# Substitutions in a minibinder against the L18 ribosomal protein Heart Stopper

The starting design was a helical, 75-residue minibinder set against the strands and loops of the L18 ribosomal protein Heart Stopper from Solanum subgen. Lycopersicon.

Target sequence: MEPFTLDVFISKRFVSASITHRVTCKQVAVVGTNFKDIKAVLKSRSDIPACLSVGQILSDRAREADVYNASYTPRDRDKFVGKIRVVVQSLIDNGIDIKVYLD

Starting design: SEKEELVEALIFSTLRYLRIKAKEKGLSKKEARELAKGFYQKAQNYFEEGVEDLDEEDIYDIADHIREQISRHFN

Computed backbone of the complex, before any changes:
Amino acid sequence: MEPFTLDVFISKRFVSASITHRVTCKQVAVVGTNFKDIKAVLKSRSDIPACLSVGQILSDRAREADVYNASYTPRDRDKFVGKIRVVVQSLIDNGIDIKVYLD
Amino acid sequence: SEKEELVEALIFSTLRYLRIKAKEKGLSKKEARELAKGFYQKAQNYFEEGVEDLDEEDIYDIADHIREQISRHFN
């Protein structure tokens, strides 16, 4: 079982993603387009380019924490499509192995 | 501000929910405190960094998201 989990939150305002230890919930990597340093460099906060950037930055931060894989399970109300899929695919494309559990 | 007070109330309510679930599942006080730190950090990531841009609907949506994560942790 993967020791780390991916959490993705997307709203009309921002995109946020984090990787946490499954048992302790300690956050090992996080990025949100609502962060002051990210707002300063991104043109938008919740569109497809923002989702791609979140995945790219999160992959860098995960590697800095020596984390190279995580599991992801969508919320009951979410489908694995659209912006969420873009974030997850961006992580995969940037070298973080994400195992998606659809139920 | 009124929005900041709402956020504080929702964070408190969410962490109270966490404590109740942790007690039900038999976690030690130490284990429960570690989880509370983790979920408090998640709340900080969503609320403190961008509260001025959020409306009431956004705030409730974030709180619901965190509560769902707590529920999944114990299931």
């Amino acid at each position: 079982m993967e020791p780390f989990t991916l959490d993705v939150f997307i709203s009309k305002r921002f995109v946020s993603a984090s990787i946490t230890h499954r048992v302790t919930c300690k956050q090992v990597a996080v990025v949100g387009t609502n962060f002051k340093d990210i707002k300063a460099v991104l043109k938008s906060r919740s569109d497809i380019p923002a989702c791609l950037s979140v995945g790219q930055i999160l992959s860098d931060r995960a590697r800095e924490a020596d984390v190279y894989n995580a599991s992801y399970t969508p919320r009951d109300r979410d489908k694995f499509v659209g912006k969420i899929r873009v974030v997850v695919q961006s992580l995969i494309d940037n070298g973080i192995d994400i195992k998606v559990y659809l139920d | 501000s009124e929005k900041e007070e709402l956020v504080e109330a929702l964070i408190f309510s969410t962490l109270r929910y966490l404590r109740i679930k942790a007690k039900e599942k038999g976690l030690s006080k130490k284990e429960a405190r570690e989880l509370a730190k983790g979920f408090y950090q998640k709340a900080q990531n969503y609320f403190e960094e961008g509260v001025e841009d959020l409306d009431e609907e956004d705030i409730y949506d974030i709180a619901d998201h965190i509560r769902e994560q707590i529920s999944r942790h114990f299931n």

Helices 2 and 3 of the binder covered target residues D7, F9 and F14. Acidic residues in the connecting loop and early in helix 3 faced target K12 and R13, while the far end of helix 3 followed the target loop from T73 to R77.

All structures and effects reported here were computed predictions, not measurements. Each variant was built on and compared with the reference, the top-ranked design at that point.

## Y46G

Binder Y46, in helix 2, hydrogen-bonded to target D7 and lay against F9, F14 and S16. Its replacement by glycine was predicted to be tolerated, and the reference was unchanged. G46 only grazed target F14 and N34, and binder K42 lost its salt bridge to target D7. The contacts did not explain why removing so large a side chain made little difference.

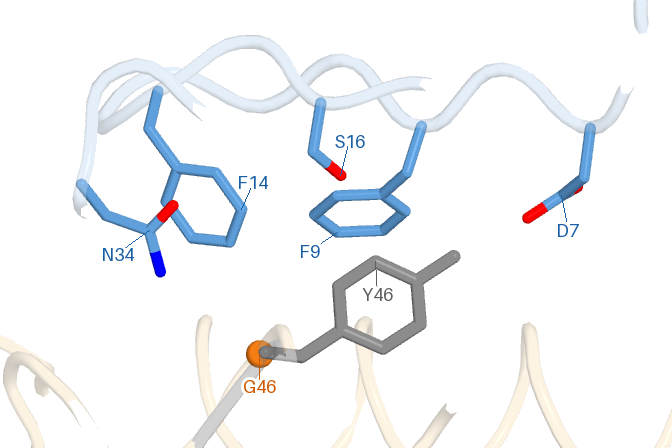
Y46G near target D7, F9, F14, S16 and N34, with the old side chain in gray, the new one in orange and target residues in blue. The close-ups each come from a single predicted structure, whose polar contacts are dashed; a bond that most other predictions lack is treated as absent in the text.

## D58A and H65F

In binder helix 3, D58 formed salt bridges with target K12 and R13, while H65 hydrogen-bonded to target D7 and R75 and touched F9. The double variant was strongly disfavored by the calculation. A58 made no lasting contact, and binder D55 also lost its bridges to K12 and R13. F65 lay against target D7, V8, F9 and R75 but could not hydrogen-bond. Either loss of polar pairing could have been responsible.

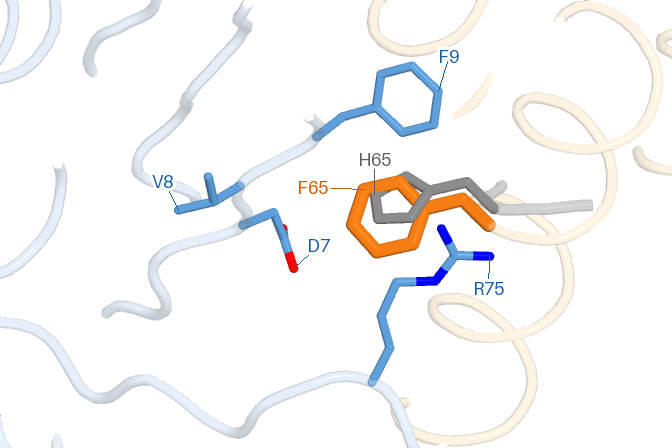
H65F with target D7, V8, F9 and R75.

## N45H

Binder N45, in helix 2, hydrogen-bonded to target Q27, made a backbone hydrogen bond with N34 and rested against F35. The histidine variant was a much poorer predicted binder. H45 retained Q27 and F35 but lost the bond to N34, so the ring may have fitted this space less well than the compact amide.

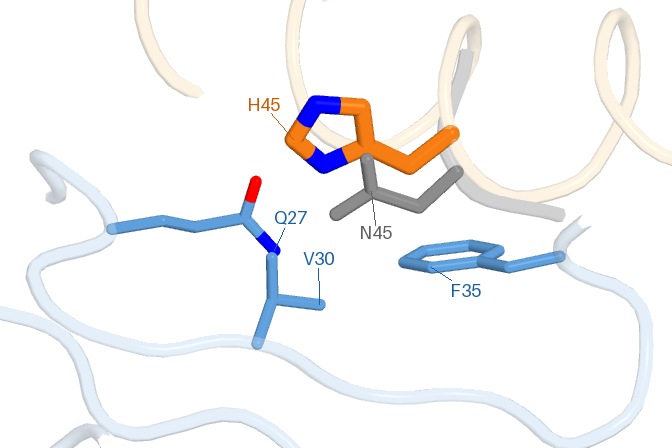
N45H with target Q27, V30 and F35.

## D58E and R72S

Binder D58 paired with target K12 and R13. R72, late in helix 3, hydrogen-bonded to the backbone of target T73 and P74, touched R75 and formed a salt bridge with D76. The variant ranked far worse. E58 touched both basic residues but bridged only R13, and S72 was apparently too short to engage the target. Neighboring binder residues D55 and E57 each lost a salt bridge. The effects of the two substitutions could not be separated.

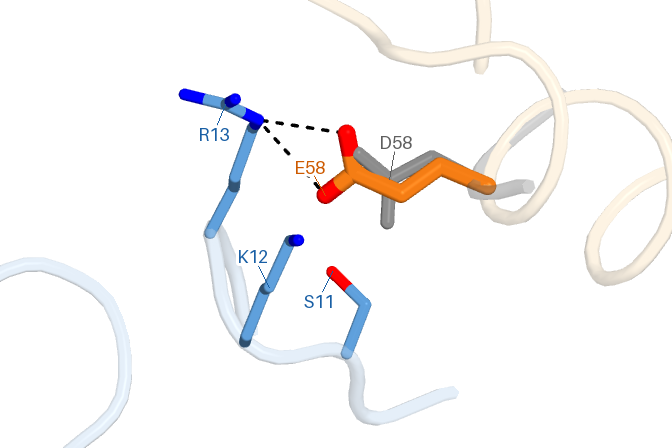
D58E with target S11, K12 and R13.

## L54I and R72Q

Binder L54, in the connecting loop, leaned on target R13, and R72 held the target segment from T73 to D76. This pair of substitutions was predicted to be highly damaging. I54 contacted target F14 instead of R13, and Q72 kept only the hydrogen bond to the P74 backbone. Binder D53 and D55 also lost bonds to target R13 and K12, respectively, so disturbance at either end of the interface may have contributed.

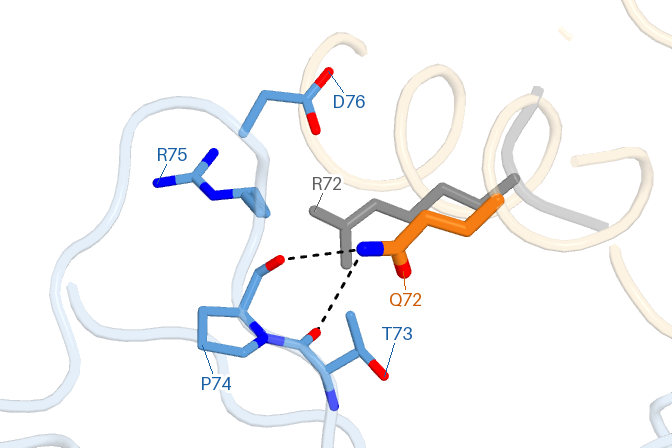
R72Q with target T73, P74, R75 and D76.

## L54H

Here binder L54, the contact for target R13, was changed alone. The variant was predicted to bind much worse. Like isoleucine, histidine traded R13 for target F14. This suggested that leucine's shape suited the arginine, whose aliphatic stem can support nonpolar contact.

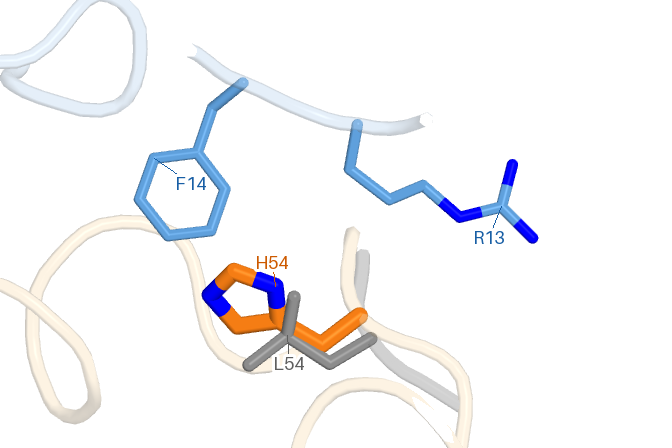
L54H with target R13 and F14.

## D55E

Binder loop residue D55 formed salt bridges with target K12 and R13. Lengthening it to glutamate gave a poorer predicted binder. E55 bridged only R13, binder E57 and D58 both lost K12, and D53 lost its backbone hydrogen bond with R13. Since the charge was unchanged, the extra methylene probably upset the spacing of the acidic cluster.

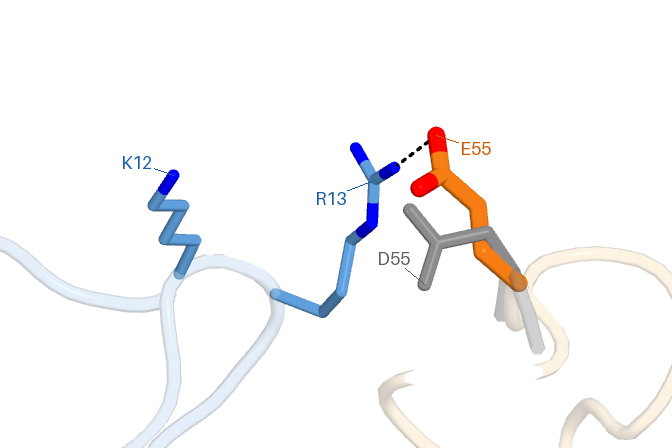
D55E with target K12 and R13.

## N45E

Binder N45, which contacted target Q27, N34 and F35, was next replaced by glutamate. The calculation strongly disfavored the change. E45 preserved all three contacts and added target V30, although binder K42 lost its bridge to target D7. These contacts did not readily explain the result, but both replacements for N45 were larger, hinting at a preference for a small, neutral side chain.

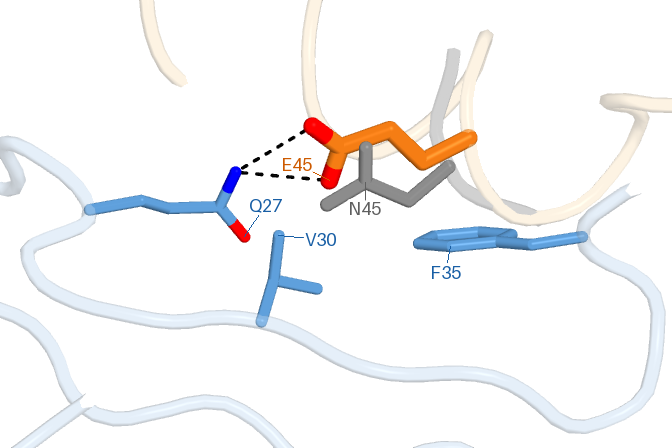
N45E with target Q27, V30 and F35.

## I62F

Binder I62, in helix 3, sat against the aromatic rings of target F9 and F14. With phenylalanine there, the design ranked far worse. The binder could not be placed reliably, so no new contacts were assigned. A third ring may have been too bulky for this space.

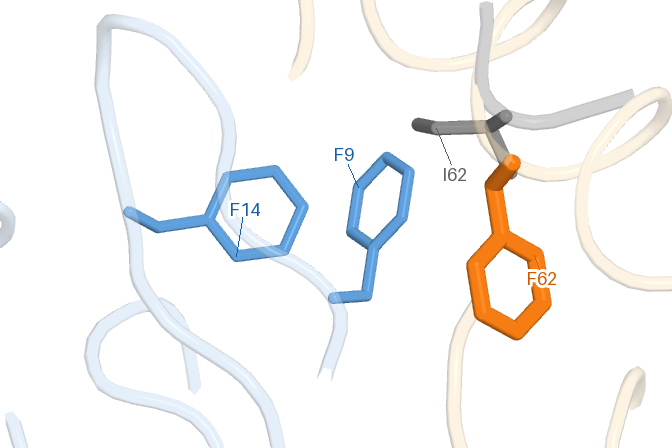
I62F with target F9 and F14.

## Q41D

Binder Q41, in helix 2, made only glancing contact with target Q27. Aspartate was predicted to be advantageous, and this variant became the reference. D41 likewise just brushed Q27, while binder D58 gained closer contact with target R13. The contacts offered no clear cause, although added negative charge might have suited this largely basic target surface.

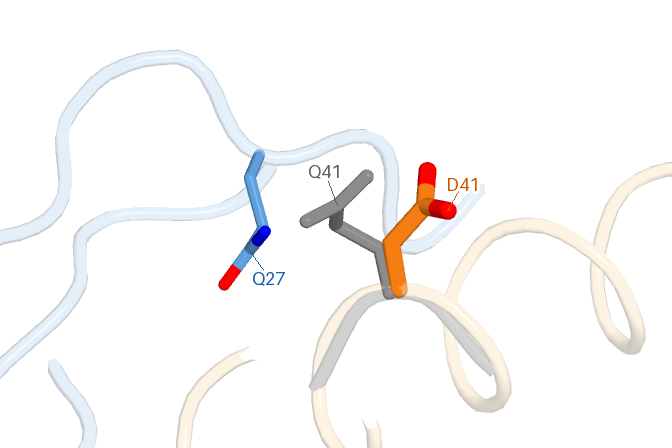
Q41D with target Q27.

## Y46G and E49N

Binder Y46 contacted target D7, F9, F14 and S16, and loop residue E49 hydrogen-bonded to the backbone of target K36. The combination was predicted to bind worse than the new reference. G46 made only a backbone hydrogen bond with target N34, N49 was marginally in reach of K36 and K39, and binder L54 lost target R13. Because Y46G had been tolerated earlier, the cost could have come from E49N, the pairing or the D41 background.

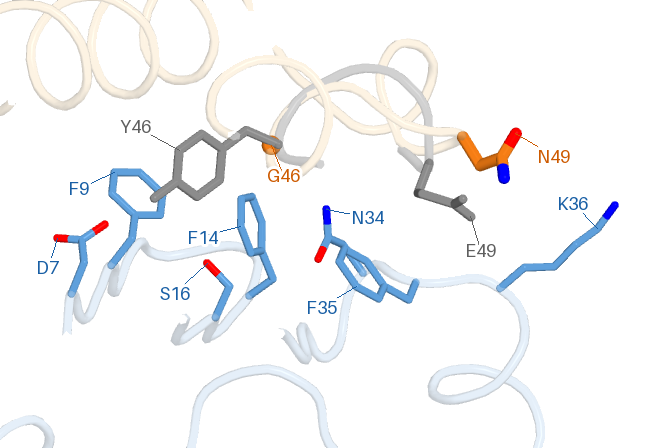
E49N and Y46G with target D7, F9, F14, S16, N34, F35 and K36.

## E68D

Binder E68, in helix 3, lay along target R75 and formed salt bridges with R75 and R77. The shorter aspartate ranked about the same and was not retained. D68 bridged only R75, suggesting that the link to R77 from this position was dispensable.

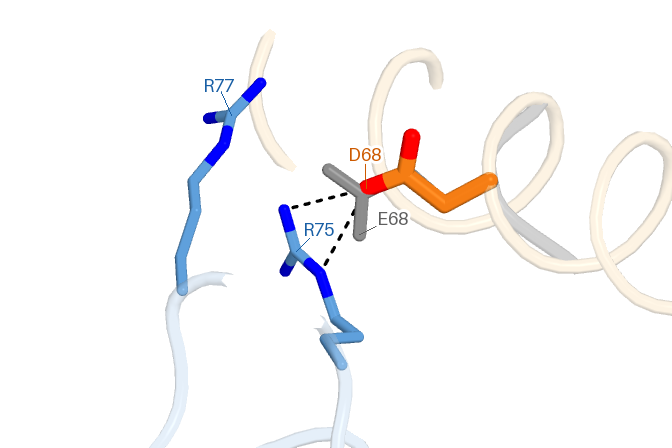
E68D with target R75 and R77.

## E49N and E68D

Binder E49 bonded to the target K36 backbone, and E68 paired with target R75 and R77. Changing both was predicted to be tolerated, leaving the reference in place. N49 hydrogen-bonded to the backbone of target N34, and D68 again bridged only R75. As E68D alone had been neutral, E49N seemed to exchange one backbone partner for another at little cost.

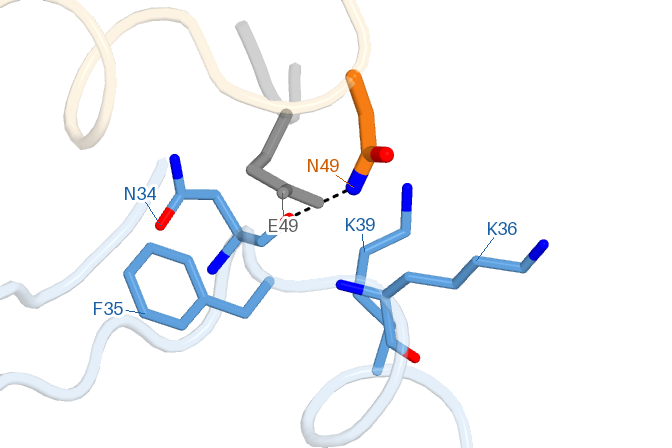
E49N with target N34, F35, K36 and K39.

## I62L and R72F

Binder I62 contacted target F9 and F14, while R72 engaged target T73 through D76. The result was a far poorer predicted binder. L62 still met both rings, but F72 only touched T73, with no hydrogen bond or salt bridge. Binder N45 also lost target N34 and F35. Loss of the arginine's polar contacts was a plausible cause, though an effect of I62L could not be excluded.

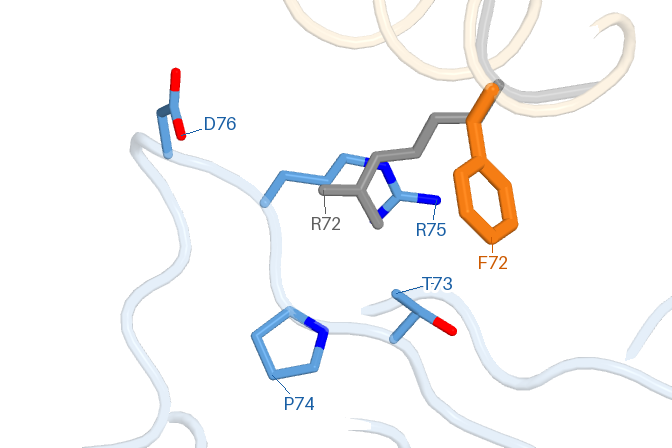
R72F with target T73, P74, R75 and D76.

## E49N and Q69L

Binder E49 hydrogen-bonded to the target K36 backbone, and Q69, in helix 3, rested against target D7. The pair was favored by the calculation and joined Q41D in the reference. N49 again bonded to the target N34 backbone, and L69 kept the contact with D7. Given the earlier neutrality of E49N, leucine was the likelier contributor, perhaps through better packing or helix stability, but it was never tested alone.

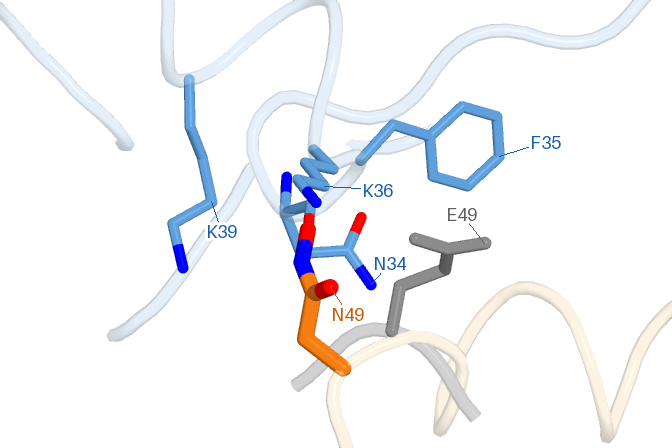
E49N with target N34, F35, K36 and K39.

## E68H

In this reference, binder E68 lay against target R75 and formed a salt bridge with it. The histidine variant was predicted to bind better and was carried forward. H68 stayed against R75 without the salt bridge. Binder D64 now bridged target R75 and R77, while H65 lost R75. The ring may have offered a good surface for the arginine, with D64 supplying the countercharge.

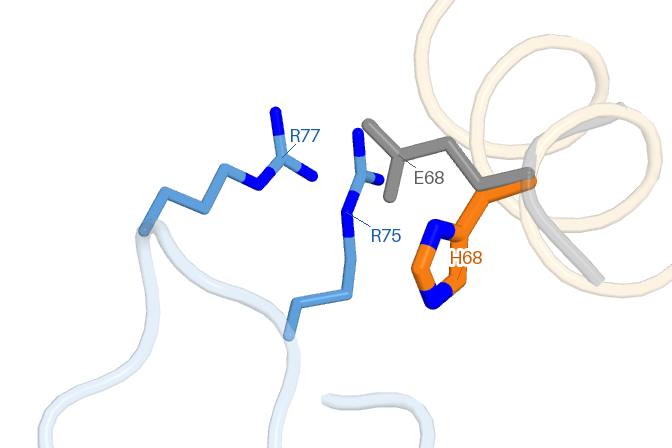
E68H with target R75 and R77.

## K42Q

Binder K42, in helix 2, formed a salt bridge with target D7 and a hydrogen bond with S18. Glutamine was predicted to be severely damaging. Q42 lost both and lay against target Q27, while binder R72 lost contacts with target T73 and P74. Lysine's reach and charge probably suited this site, although the D7 bridge had disappeared without penalty in the single Y46G variant and so may not have been the whole explanation.

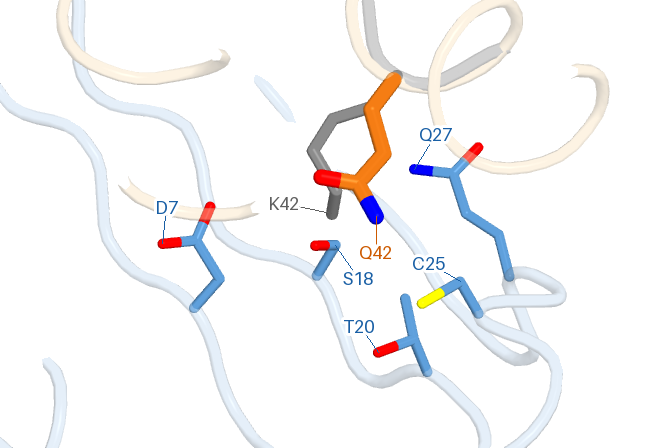
K42Q with target D7, S18, T20, C25 and Q27.

## K42Q and S71D

The substitution of binder K42, partner of target D7 and S18, was combined with one at S71, a helix 3 residue with no persistent target contact. This variant ranked worse and was not adopted. Q42 only skimmed target T20 and Q27, D71 stayed clear of the target, and binder R72 again lost its hold on target T73 and P74. The penalty was smaller than for K42Q alone, for reasons the contacts did not reveal.

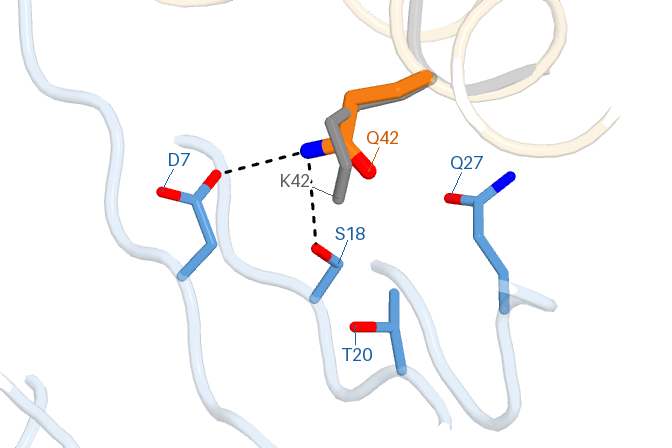
K42Q with target D7, S18, T20 and Q27.

## The final design

The best design carried Q41D, E49N, E68H and Q69L. It ranked far better than the starting design, and its interface was predicted with confidence.

Final design: SEKEELVEALIFSTLRYLRIKAKEKGLSKKEARELAKGFYDKAQNYFENGVEDLDEEDIYDIADHIRHLISRHFN

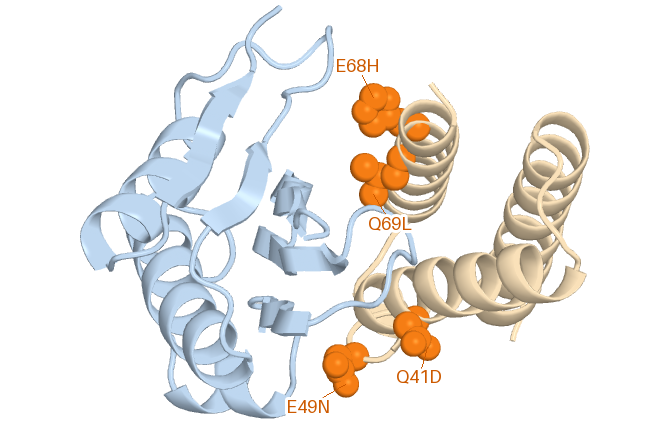
The final complex, with the target in pale blue, the binder in pale orange and the side chains that differ from the start as orange spheres.

## What the predictions favored

Around target K12 and R13, the predictions favored an acidic cluster of binder D55, E57 and D58, with leucine at 54. In helix 2, they favored a long, positive side chain at 42 for target D7 and S18, and a compact amide at 45 beside target Q27, N34 and F35. Opposite target F9 and F14, isoleucine at 62 was preferred to an aromatic ring. Binder D58, H65 and R72 appeared worth keeping for their polar contacts, but were changed only in double variants. Binder L35, F39 and H73 contacted target C25 and its neighbors and went untested.

The gains came from aspartate at 41, histidine at 68 against target R75, and leucine at 69 together with asparagine at 49. Position 68 did not need an acid, and the need for tyrosine at 46 remained uncertain. The predictions argued against larger side chains at 45, 55 and 62, replacing L54 and neutralizing K42, even where the new residue kept the original charge or contacts.